# Side-chain edits in a minibinder against an AAA+ ATPase domain-containing protein

The starting design is a helical, 92-residue minibinder modelled against an AAA+ ATPase domain-containing protein from Alphaproteobacteria.

Target: MLKVHNLSYQIKGKPLLTTLTATSKPGSFIGLIGENGAGKTTLLRALSGLLMPSQGRTTLNDTCLQTLSAPQRPSMLSYFSMEDVDIWQLHVQEILSLFAPNPSSRLYQELDIEKIKNHPFHTLSSGQKQRVVLALCLSPSVPLYLLDEPLNSLDHRHQHQVMRLLKKMSDQGRIVIASCHQLDLVKQYCTDIWLLQDGRLAQSGPTETALTSDTLETFFGISKDV

Starting design: MEAEKAFYELFKTKSKVLNAKNLKEFASRYGDIGEAIYAVLEAEDEEDASEALKRLIKSLKEKGFSKEQIRYYLKWFYLDFIQFARELEEEK

A model of the two together, with the target as the first chain:
């Protein structure tokens, strides 16, 4: 059970997250949605422990994530972001050897990274780079996975493949939170949504009841038909 | 070992642009293994870094971490360090 209680974050007096309260049960695949600048990346970094919140707390199975020592965090959660990758001089095989199990992993086959193991990371396409970093994030066995825009730079086939992988993990009892602007894929694969607007949780709940035509029009300006 | 050399190269550039006070501040976040963390960040060559990393890995293994868990720990160590360096640059 993940519980977020009155989570706030500000930098130089500018509020980026304001009093977020939300819960998630094991087996949830949460689509974190909202416009750019709504606080999605900030929320994911705060939940991961990379940013210390200004107020509030987060618990996972009654363990406070804000009080975890750095050595304890790897057993509790995994985090995906392309913004933190500054490893472009290394070969893919070296990156996987440092940070992920190797080889014969079904994960590597499903992400189509076996053929690029002997390439320098910086020579990869954006989609190939993203799939390598996804392999790093998804290889640990932890109760919580946090992913910042995991579908960016991927073609349609790989987007569906990643979403199926994430859904399978949540079906096995993990909690998965992924920011995503591909609302059709959120509707198809996510069990729940968390909708952020201006650093606040504007709406949350099961995807079927929370992601409606009214929600799309109100928060994204998407009309049904002309 | 190639993995240990590659791990050292990830930190070498960033460690050189941070002063000893900042490196000690970062390492203090790791509590009882903070000295091992500081030794990795402060290493001046590959042999010092390899020995420091081996000590860190041994310390984690003695705390009951599996080989897989140690790799996740090293990933988080890297992510935390990059975030720390970023925050210092923003304060300037």
């Amino acid at each position: 059970m993940l519980k977020v209680h009155n989570l706030s974050y500000q930098i130089k007096g500018k509020p980026l997250l304001t009093t977020l309260t939300a819960t998630s049960k094991p087996g949830s695949f949460i689509g974190l949605i909202g416009e750019n600048g709504a606080g999605k990346t900030t929320l994911l970094r705060a939940l991961s422990g990379l940013l210390m919140p200004s107020q509030g707390r987060t618990t996972l199975n009654d363990t406070c994530l804000q009080t975890l020592s750095a050595p304890q965090r790897p057993s509790m959660l995994s985090y995906f972001s392309m913004e933190d990758v500054d490893i472009w001089q290394l070969h893919v095989q070296e990156i996987l050897s440092l940070f992920a199990p190797n080889p014969s992993s079904r994960l590597y086959q499903e992400l189509d990274i076996e053929k690029i193991k002997n390439h320098p990371f910086h020579t990869l396409s954006s989609g190939q780079k993203q799939r390598v970093v996804l392999a790093l994030c998804l290889s640990p066995s932890v109760p919580l996975y946090l992913l910042d825009e995991p579908l960016n730079s991927l073609d349609h086939r790989h987007q569906h493949q990643v979403m199926r992988l994430l859904k399978k993990m949540s079906d096995q009892g993990r909690i998965v939170i992924a920011s995503c602007h591909q609302l059709d894929l959120v509707k198809q694969y996510c069990t729940d949504i968390w909708l952020l607007q201006d650093g606040r949780l504007a709406q949350s709940g099961p995807t079927e009841t929370a992601l409606t035509s009214d929600t799309l029009e109100t928060f994204f300006g998407i009309s049904k038909d002309v | 070992m190639e993995a240990e050399k590659a791990f050292y190269e990830l930190f070498k550039t960033k460690s050189k642009v941070l002063n000893a006070k900042n490196l000690k501040e970062f390492a203090s976040r790791y509590g009882d293994i903070g000295e091992a963390i500081y030794a990795v960040l402060e290493a001046e060559d590959e042999e010092d870094a390899s020995e420091a990393l081996k000590r860190l890995i041994k310390s984690l293994k003695e705390k009951g971490f599996s080989k897989e868990q140690i790799r996740y720990y090293l990933k988080w160590f890297y992510l935390d360090f990059i975030q720390f360096a970023r925050e210092l640059e923003e304060e300037k």

The binder makes most of its contacts through helix 5, which runs from the target's Pro101 past the Leu77–Tyr79 strand to Arg45 and Asp84. Helix 1 lies against target Leu90, Leu98 and Phe99. All structures are computed, and the effect of each edit is inferred from those models rather than measured. Each step edits the current lead, initially the starting design.

## 1. E90Y

Binder Glu90, late in helix 5, only grazes target Lys12. Should E90Y be adopted, the target is predicted to be held about equally tightly. Tyr90 finds no lasting partner, which suggests a peripheral position, although binder Tyr72 now reaches target Pro101. The edit is not kept.

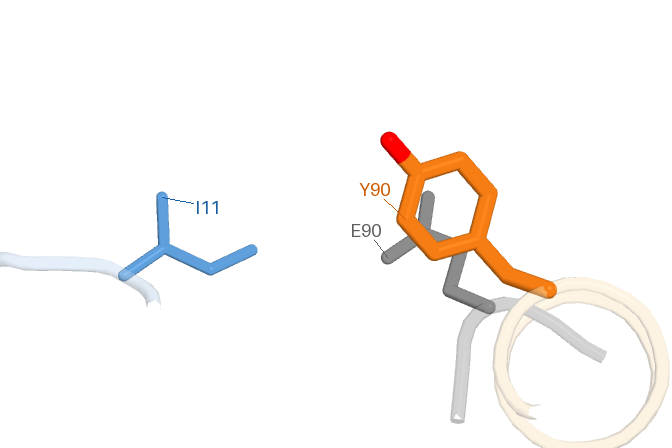
E90Y near target Ile11, with the old side chain gray, the new one orange and target residues blue. These views use one predicted model apiece and draw its polar contacts as dashes; the text goes by what most predictions agree on, which may be fewer bonds.

## 2. W76N

Binder Trp76, in helix 5, packs against target Ser48, Leu50, Arg73, Pro74 and the Leu77–Tyr79 strand. Carrying W76N, the binder is predicted to be weaker than the current lead. No reliable pose emerges, probably because a small polar amide cannot fill the space left by the indole. Trp76 stays.

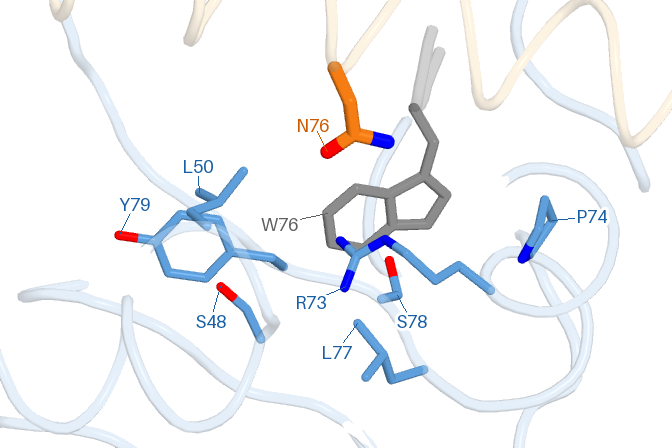
W76N among target Ser48, Leu50, Arg73, Pro74 and Leu77–Tyr79.

## 3. I82V

Binder Ile82, in helix 5, has no persistent target contact. In this model, I82V appears to leave the binder better at binding. Val82 rests against target Asp84, and binder Tyr72 gains target Pro101, as it did without benefit in step 1. The shorter side chain may let the helix settle closer. This variant becomes the current lead.

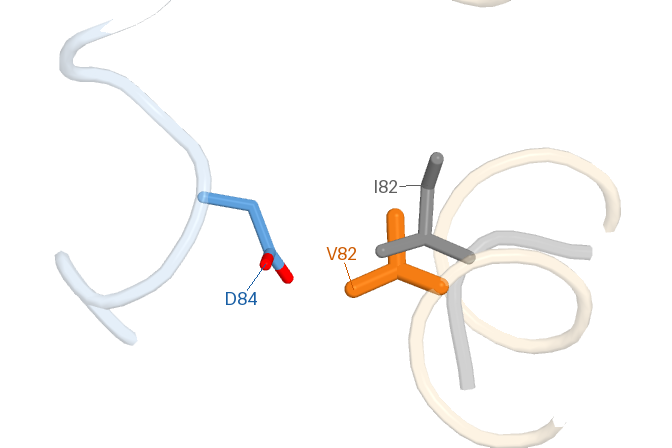
I82V beside target Asp84.

## 4. E68F and R86K

In helix 5, binder Glu68 lies on target Pro101, while binder Arg86 forms salt bridges with target Glu83 and Asp84 near the like-charged Arg45. With E68F and R86K, predicted binding gets much worse. The complex cannot be modelled with confidence, and this step cannot separate added aromatic bulk from loss of the guanidinium group. Both edits are dropped.

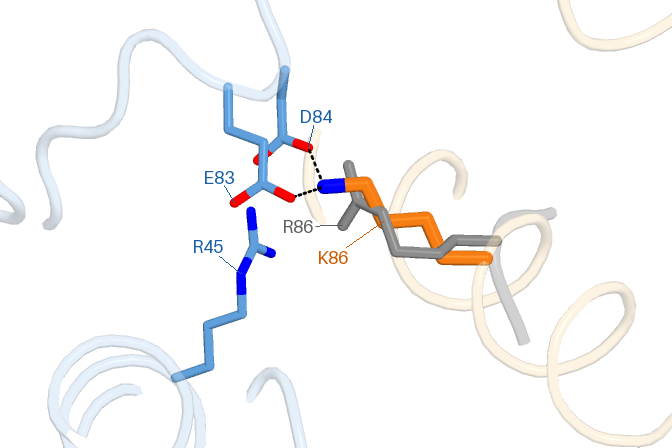
R86K near target Arg45, Glu83 and Asp84.

## 5. Y72W

Binder Tyr72, in helix 5, contacts target Pro74, Pro101 and Pro140. The predicted affinity of the Y72W variant, set against the current lead, comes out about even. Trp72 retains only Pro140, while binder Leu79 picks up target Asp84. Either ring seems acceptable on this proline-rich surface, and Tyr72 is retained.

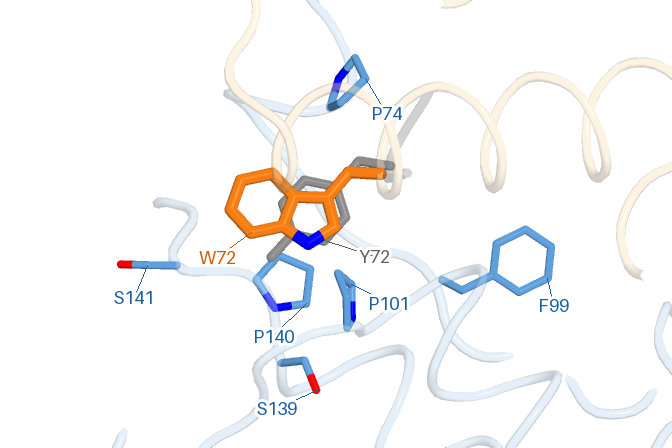
Y72W among target Pro74, Pro101 and Pro140.

## 6. A6T

Binder Ala6, in helix 1, sits against target Leu90. Should A6T be adopted, the target is expected to be held far more weakly. The model gives no dependable pose. Threonine's branched, polar side chain may crowd a close nonpolar contact, and it suits helices less well. Ala6 stays.

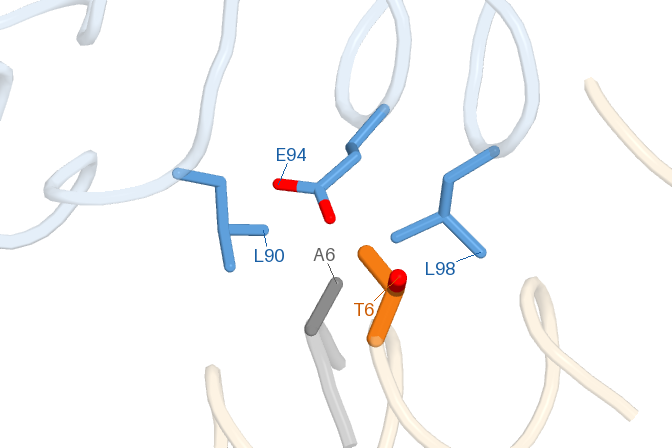
A6T near target Leu90, Glu94 and Leu98.

## 7. E68F

This step changes only binder Glu68, which lies on target Pro101. Carrying E68F, the binder is predicted to be much weaker than the current lead, and its placement is uncertain. A rigid ring may fit poorly against this target loop. The edit is rejected; it could alone account for step 4, leaving the effect of R86K unknown.

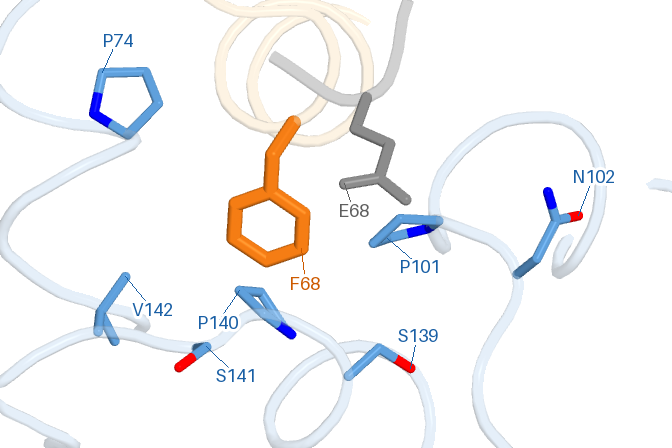
E68F laid onto the earlier design's pose, near target Pro101, Asn102 and Pro140.

## 8. L74R and E91L

In helix 5, binder Leu74 brushes target Leu98 and Phe99, and binder Glu91 has no regular partner. In this model, L74R and E91L appear to leave the binder far worse at binding. No trustworthy pose results. A charge beside the hydrophobic patch is a plausible cause, but neither edit is isolated, and neither is kept.

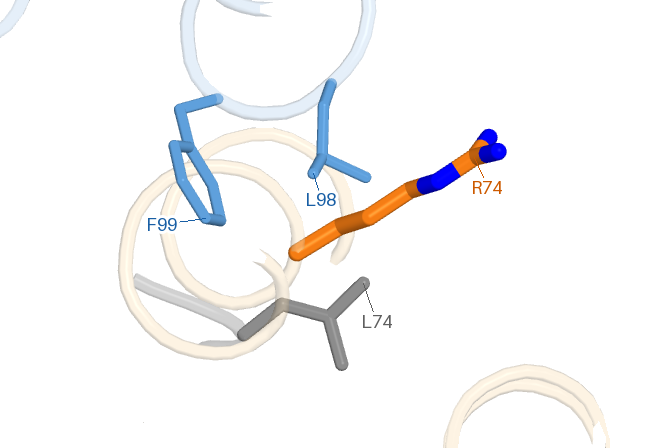
L74R laid onto the earlier design's pose, beside target Leu98 and Phe99.

## 9. F7R

Binder Phe7, in helix 1, packs against target Leu98. With F7R, computed binding gets much worse. The model no longer places the binder reliably, probably because a charged group replaces a ring on a nonpolar surface. Phe7 stays.

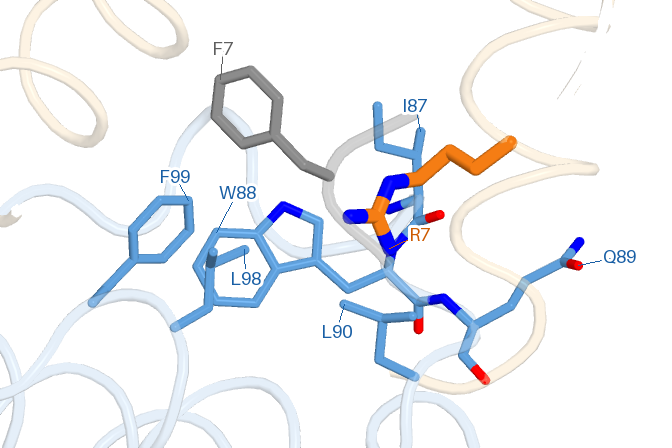
F7R laid onto the earlier design's pose, near target Leu90, Leu98 and Phe99.

## 10. Y78W and D80N

In helix 5, binder Tyr78 hydrogen-bonds to the target's Asp84 backbone and to Trp88, against which it also packs. Binder Asp80 forms a salt bridge with target Arg73. The predicted affinity of the Y78W/D80N variant comes out far behind the current lead. The pose is unresolved, and losing the hydroxyl, the charge or both could be responsible. Both edits are discarded.

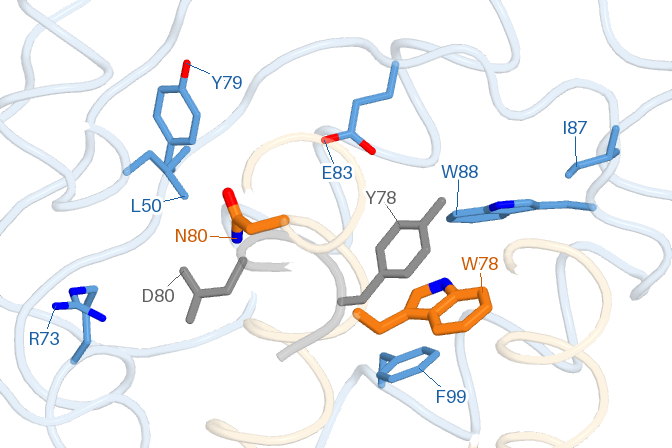
Y78W and D80N with target Arg73, Glu83 and Trp88.

## 11. K14L and F65H

Binder Lys14, in helix 1, skims target Asp84 and Ile87, while the binder's loop residue Phe65 covers target Pro71. Should K14L and F65H be adopted, the target is predicted to be held much more weakly. No convincing pose remains. Histidine may cover proline less well, but the lost lysine could also matter. Neither edit is retained.

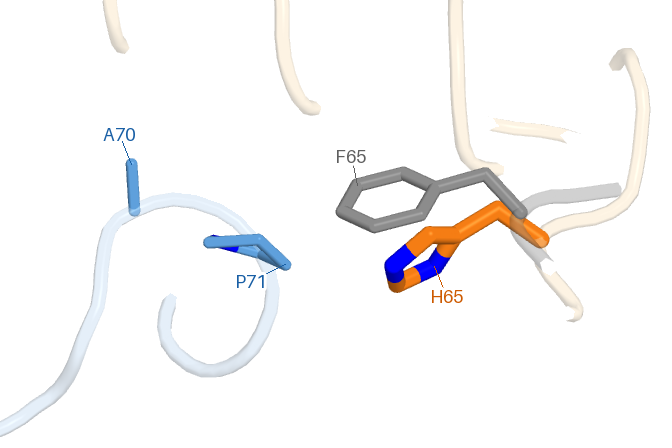
F65H beside target Ala70 and Pro71.

## 12. D80E and Q83N

Binder Asp80 pairs with target Arg73, and binder Gln83, a helical turn away, hydrogen-bonds to target Arg45 and touches Leu50. Carrying D80E and Q83N, the binder is predicted to be weaker than the current lead. Both polar links survive. Glu80 adds packing on target Leu50, Asn83 bonds to that residue's backbone, and binder Lys75 reaches target Leu136. These contacts do not explain the decline, and the pair is dropped.

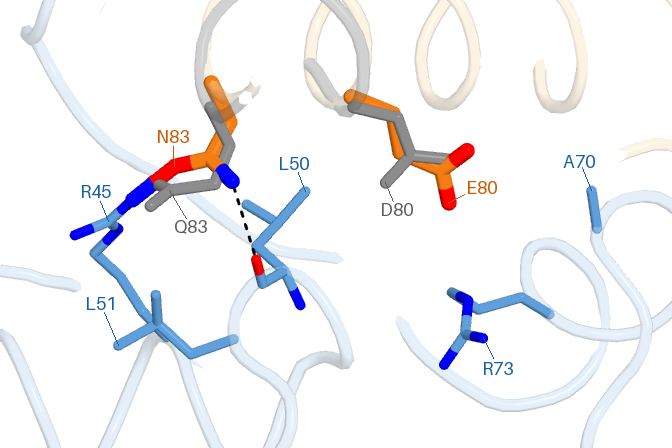
D80E and Q83N near target Arg45, Leu50 and Arg73.

## 13. K75D and E90K

In helix 5, binder Lys75 lies against target Phe99, while binder Glu90 has no stable contact. In this model, K75D and E90K appear to leave the binder much worse at binding. The pose becomes uncertain. A short carboxylate would suit the nonpolar surface around Phe99 poorly, though E90K may contribute. Both are rejected.

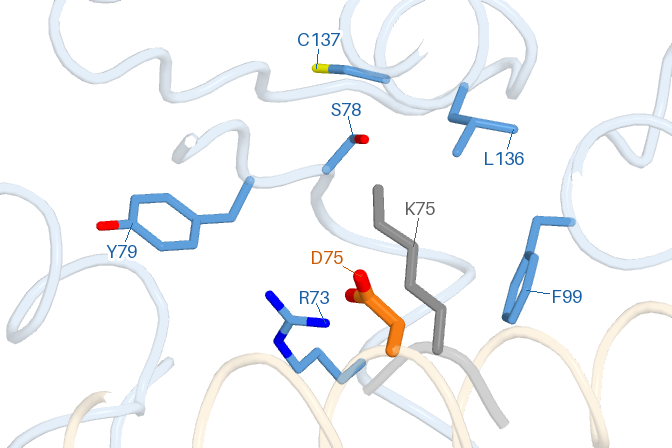
K75D near target Phe99, Leu136 and Cys137.

## 14. R71K and K75Y

Binder Arg71, in helix 5, hydrogen-bonds to the target's Ser97 backbone and contacts Leu98 and Pro101; binder Lys75 touches target Phe99. With R71K and K75Y, predicted binding gets far better. Lys71 lies along target Leu98, Phe99 and Ala100, and Tyr75 packs against target Phe99, Leu136 and Cys137. Binder Glu68 gains a hydrogen bond to the target's Asn102 backbone, and binder Tyr72 bonds to and packs on target Ser78. The new ring plausibly fills a hydrophobic recess, but neither edit can be credited alone. Both join I82V in the current lead.

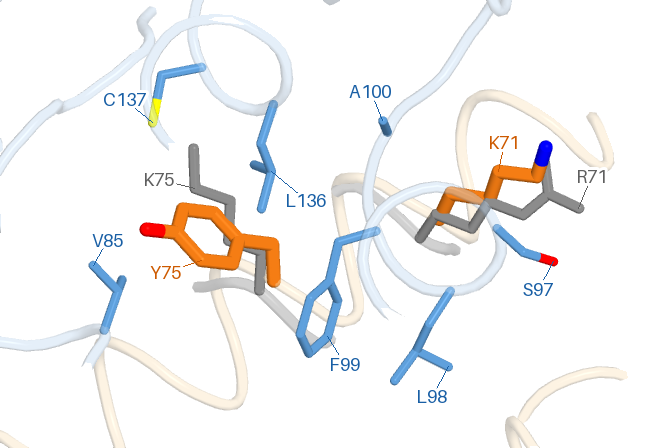
R71K and K75Y against target Ser97–Ala100, Leu136 and Cys137.

## 15. L79R

Binder Leu79, in helix 5, rests on target Asp84. The predicted affinity of the L79R variant falls far behind that of the current lead. Arg79 forms a salt bridge with Asp84, packs on target Tyr79 and bonds to its backbone. Despite other gains, binder Trp76 loses target Ser48 and Leu50, and binder Glu68 loses its bond to target Asn102. The long side chain may displace the helix, so Leu79 stays.

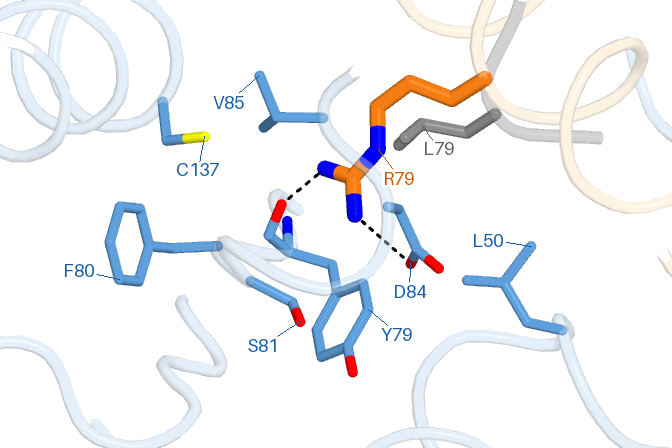
L79R near target Leu50, Tyr79 and Asp84.

## 16. Y78K

Binder Tyr78 now packs on target Asp84 and hydrogen-bonds to its backbone. Should Y78K be adopted, the target is expected to be held far more weakly. Lys78 only grazes target Asp84 and Trp88, while binder Phe7 and Tyr73 lose target Leu98 and Pro74, respectively. A positive charge seems a poor substitute for the ring and hydroxyl, even beside an acid. Tyr78 stays.

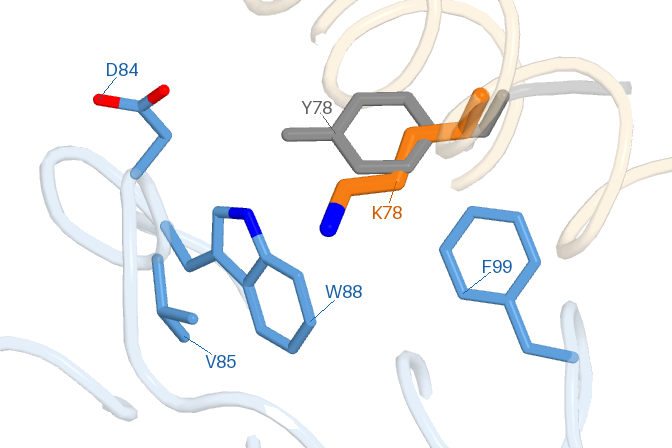
Y78K near target Asp84, Val85 and Trp88.

## 17. F65Y

The binder's loop residue Phe65 covers target Pro71. Carrying F65Y, the binder is predicted to be about as strong as the current lead. Tyr65 hydrogen-bonds to the Pro71 backbone, perhaps exchanging packing for a polar contact of similar worth. The edit is not carried forward.

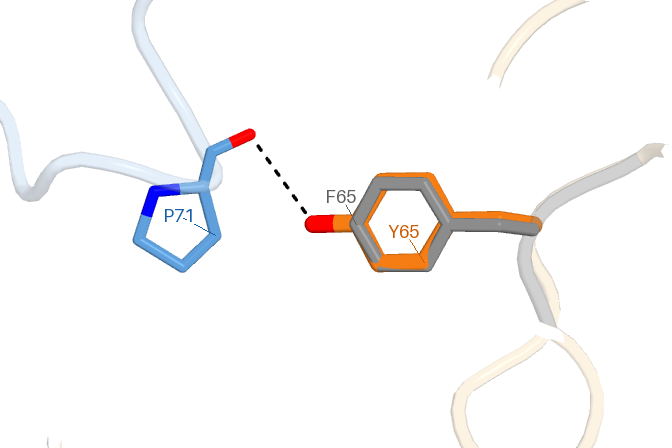
F65Y beside target Pro71.

## 18. A3L and G31A

Binder Ala3, in helix 1, lightly touches target Leu98, and the binder's loop residue Gly31 makes no lasting contact. In this model, A3L and G31A appear to leave the binder worse at binding. Leu3 packs against target Ser97 and Leu98, while Ala31 remains unengaged. Crowding or strain in the loop is possible, but the contacts show no clear cause. Neither edit is kept.

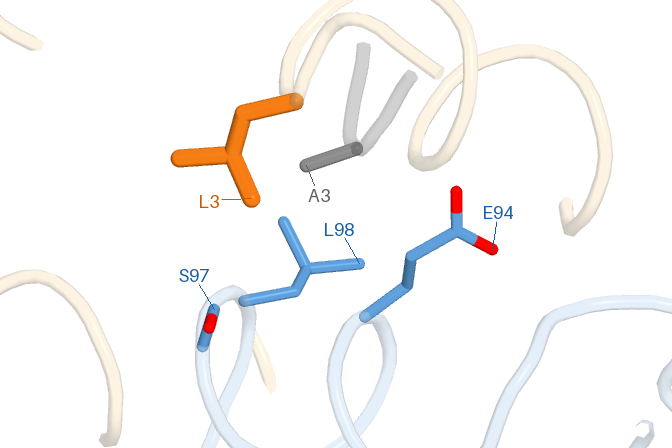
A3L near target Glu94, Ser97 and Leu98.

## The resulting design

The best design is that of step 14, carrying R71K, K75Y and I82V. It has a confidently modelled interface and is predicted to bind far better than the starting design.

Final design: MEAEKAFYELFKTKSKVLNAKNLKEFASRYGDIGEAIYAVLEAEDEEDASEALKRLIKSLKEKGFSKEQIKYYLYWFYLDFVQFARELEEEK

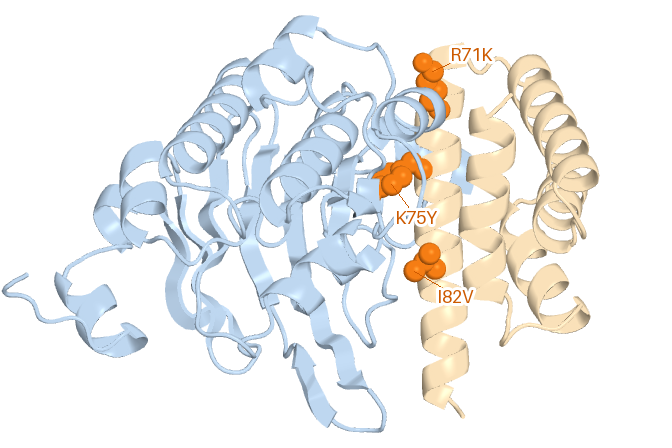
The whole final complex, with the target pale blue, the binder pale orange and side chains that differ from the start as orange spheres.

## What the target wants from a binder

The predictions favor an aromatic face on binder helix 5: Trp76 against the target's Leu77–Tyr79 strand, Tyr78 at the target's Asp84 backbone, and Tyr75, introduced with Lys71, over target Phe99, Leu136 and Cys137. Nearby, they prefer binder Val82 to isoleucine and Leu79 to arginine. In helix 1, a small Ala6 and a nonpolar Phe7 suit target Leu90, Leu98 and Phe99.

Binder Glu68 bonds to the target's Asn102 backbone, while binder Asp80, Gln83 and Arg86 engage target Arg73, Arg45 and Asp84, respectively, although those last three binder positions were edited only in pairs. Binder position 65 tolerates phenylalanine or tyrosine, 72 tyrosine or tryptophan, and 90 glutamate or tyrosine.

The models disfavor asparagine at binder position 76, threonine at 6, phenylalanine at 68, and the positive side chains tried at 7, 78 and 79. An added salt bridge or hydrogen bond does not ensure stronger predicted binding, especially if the central packing is disturbed.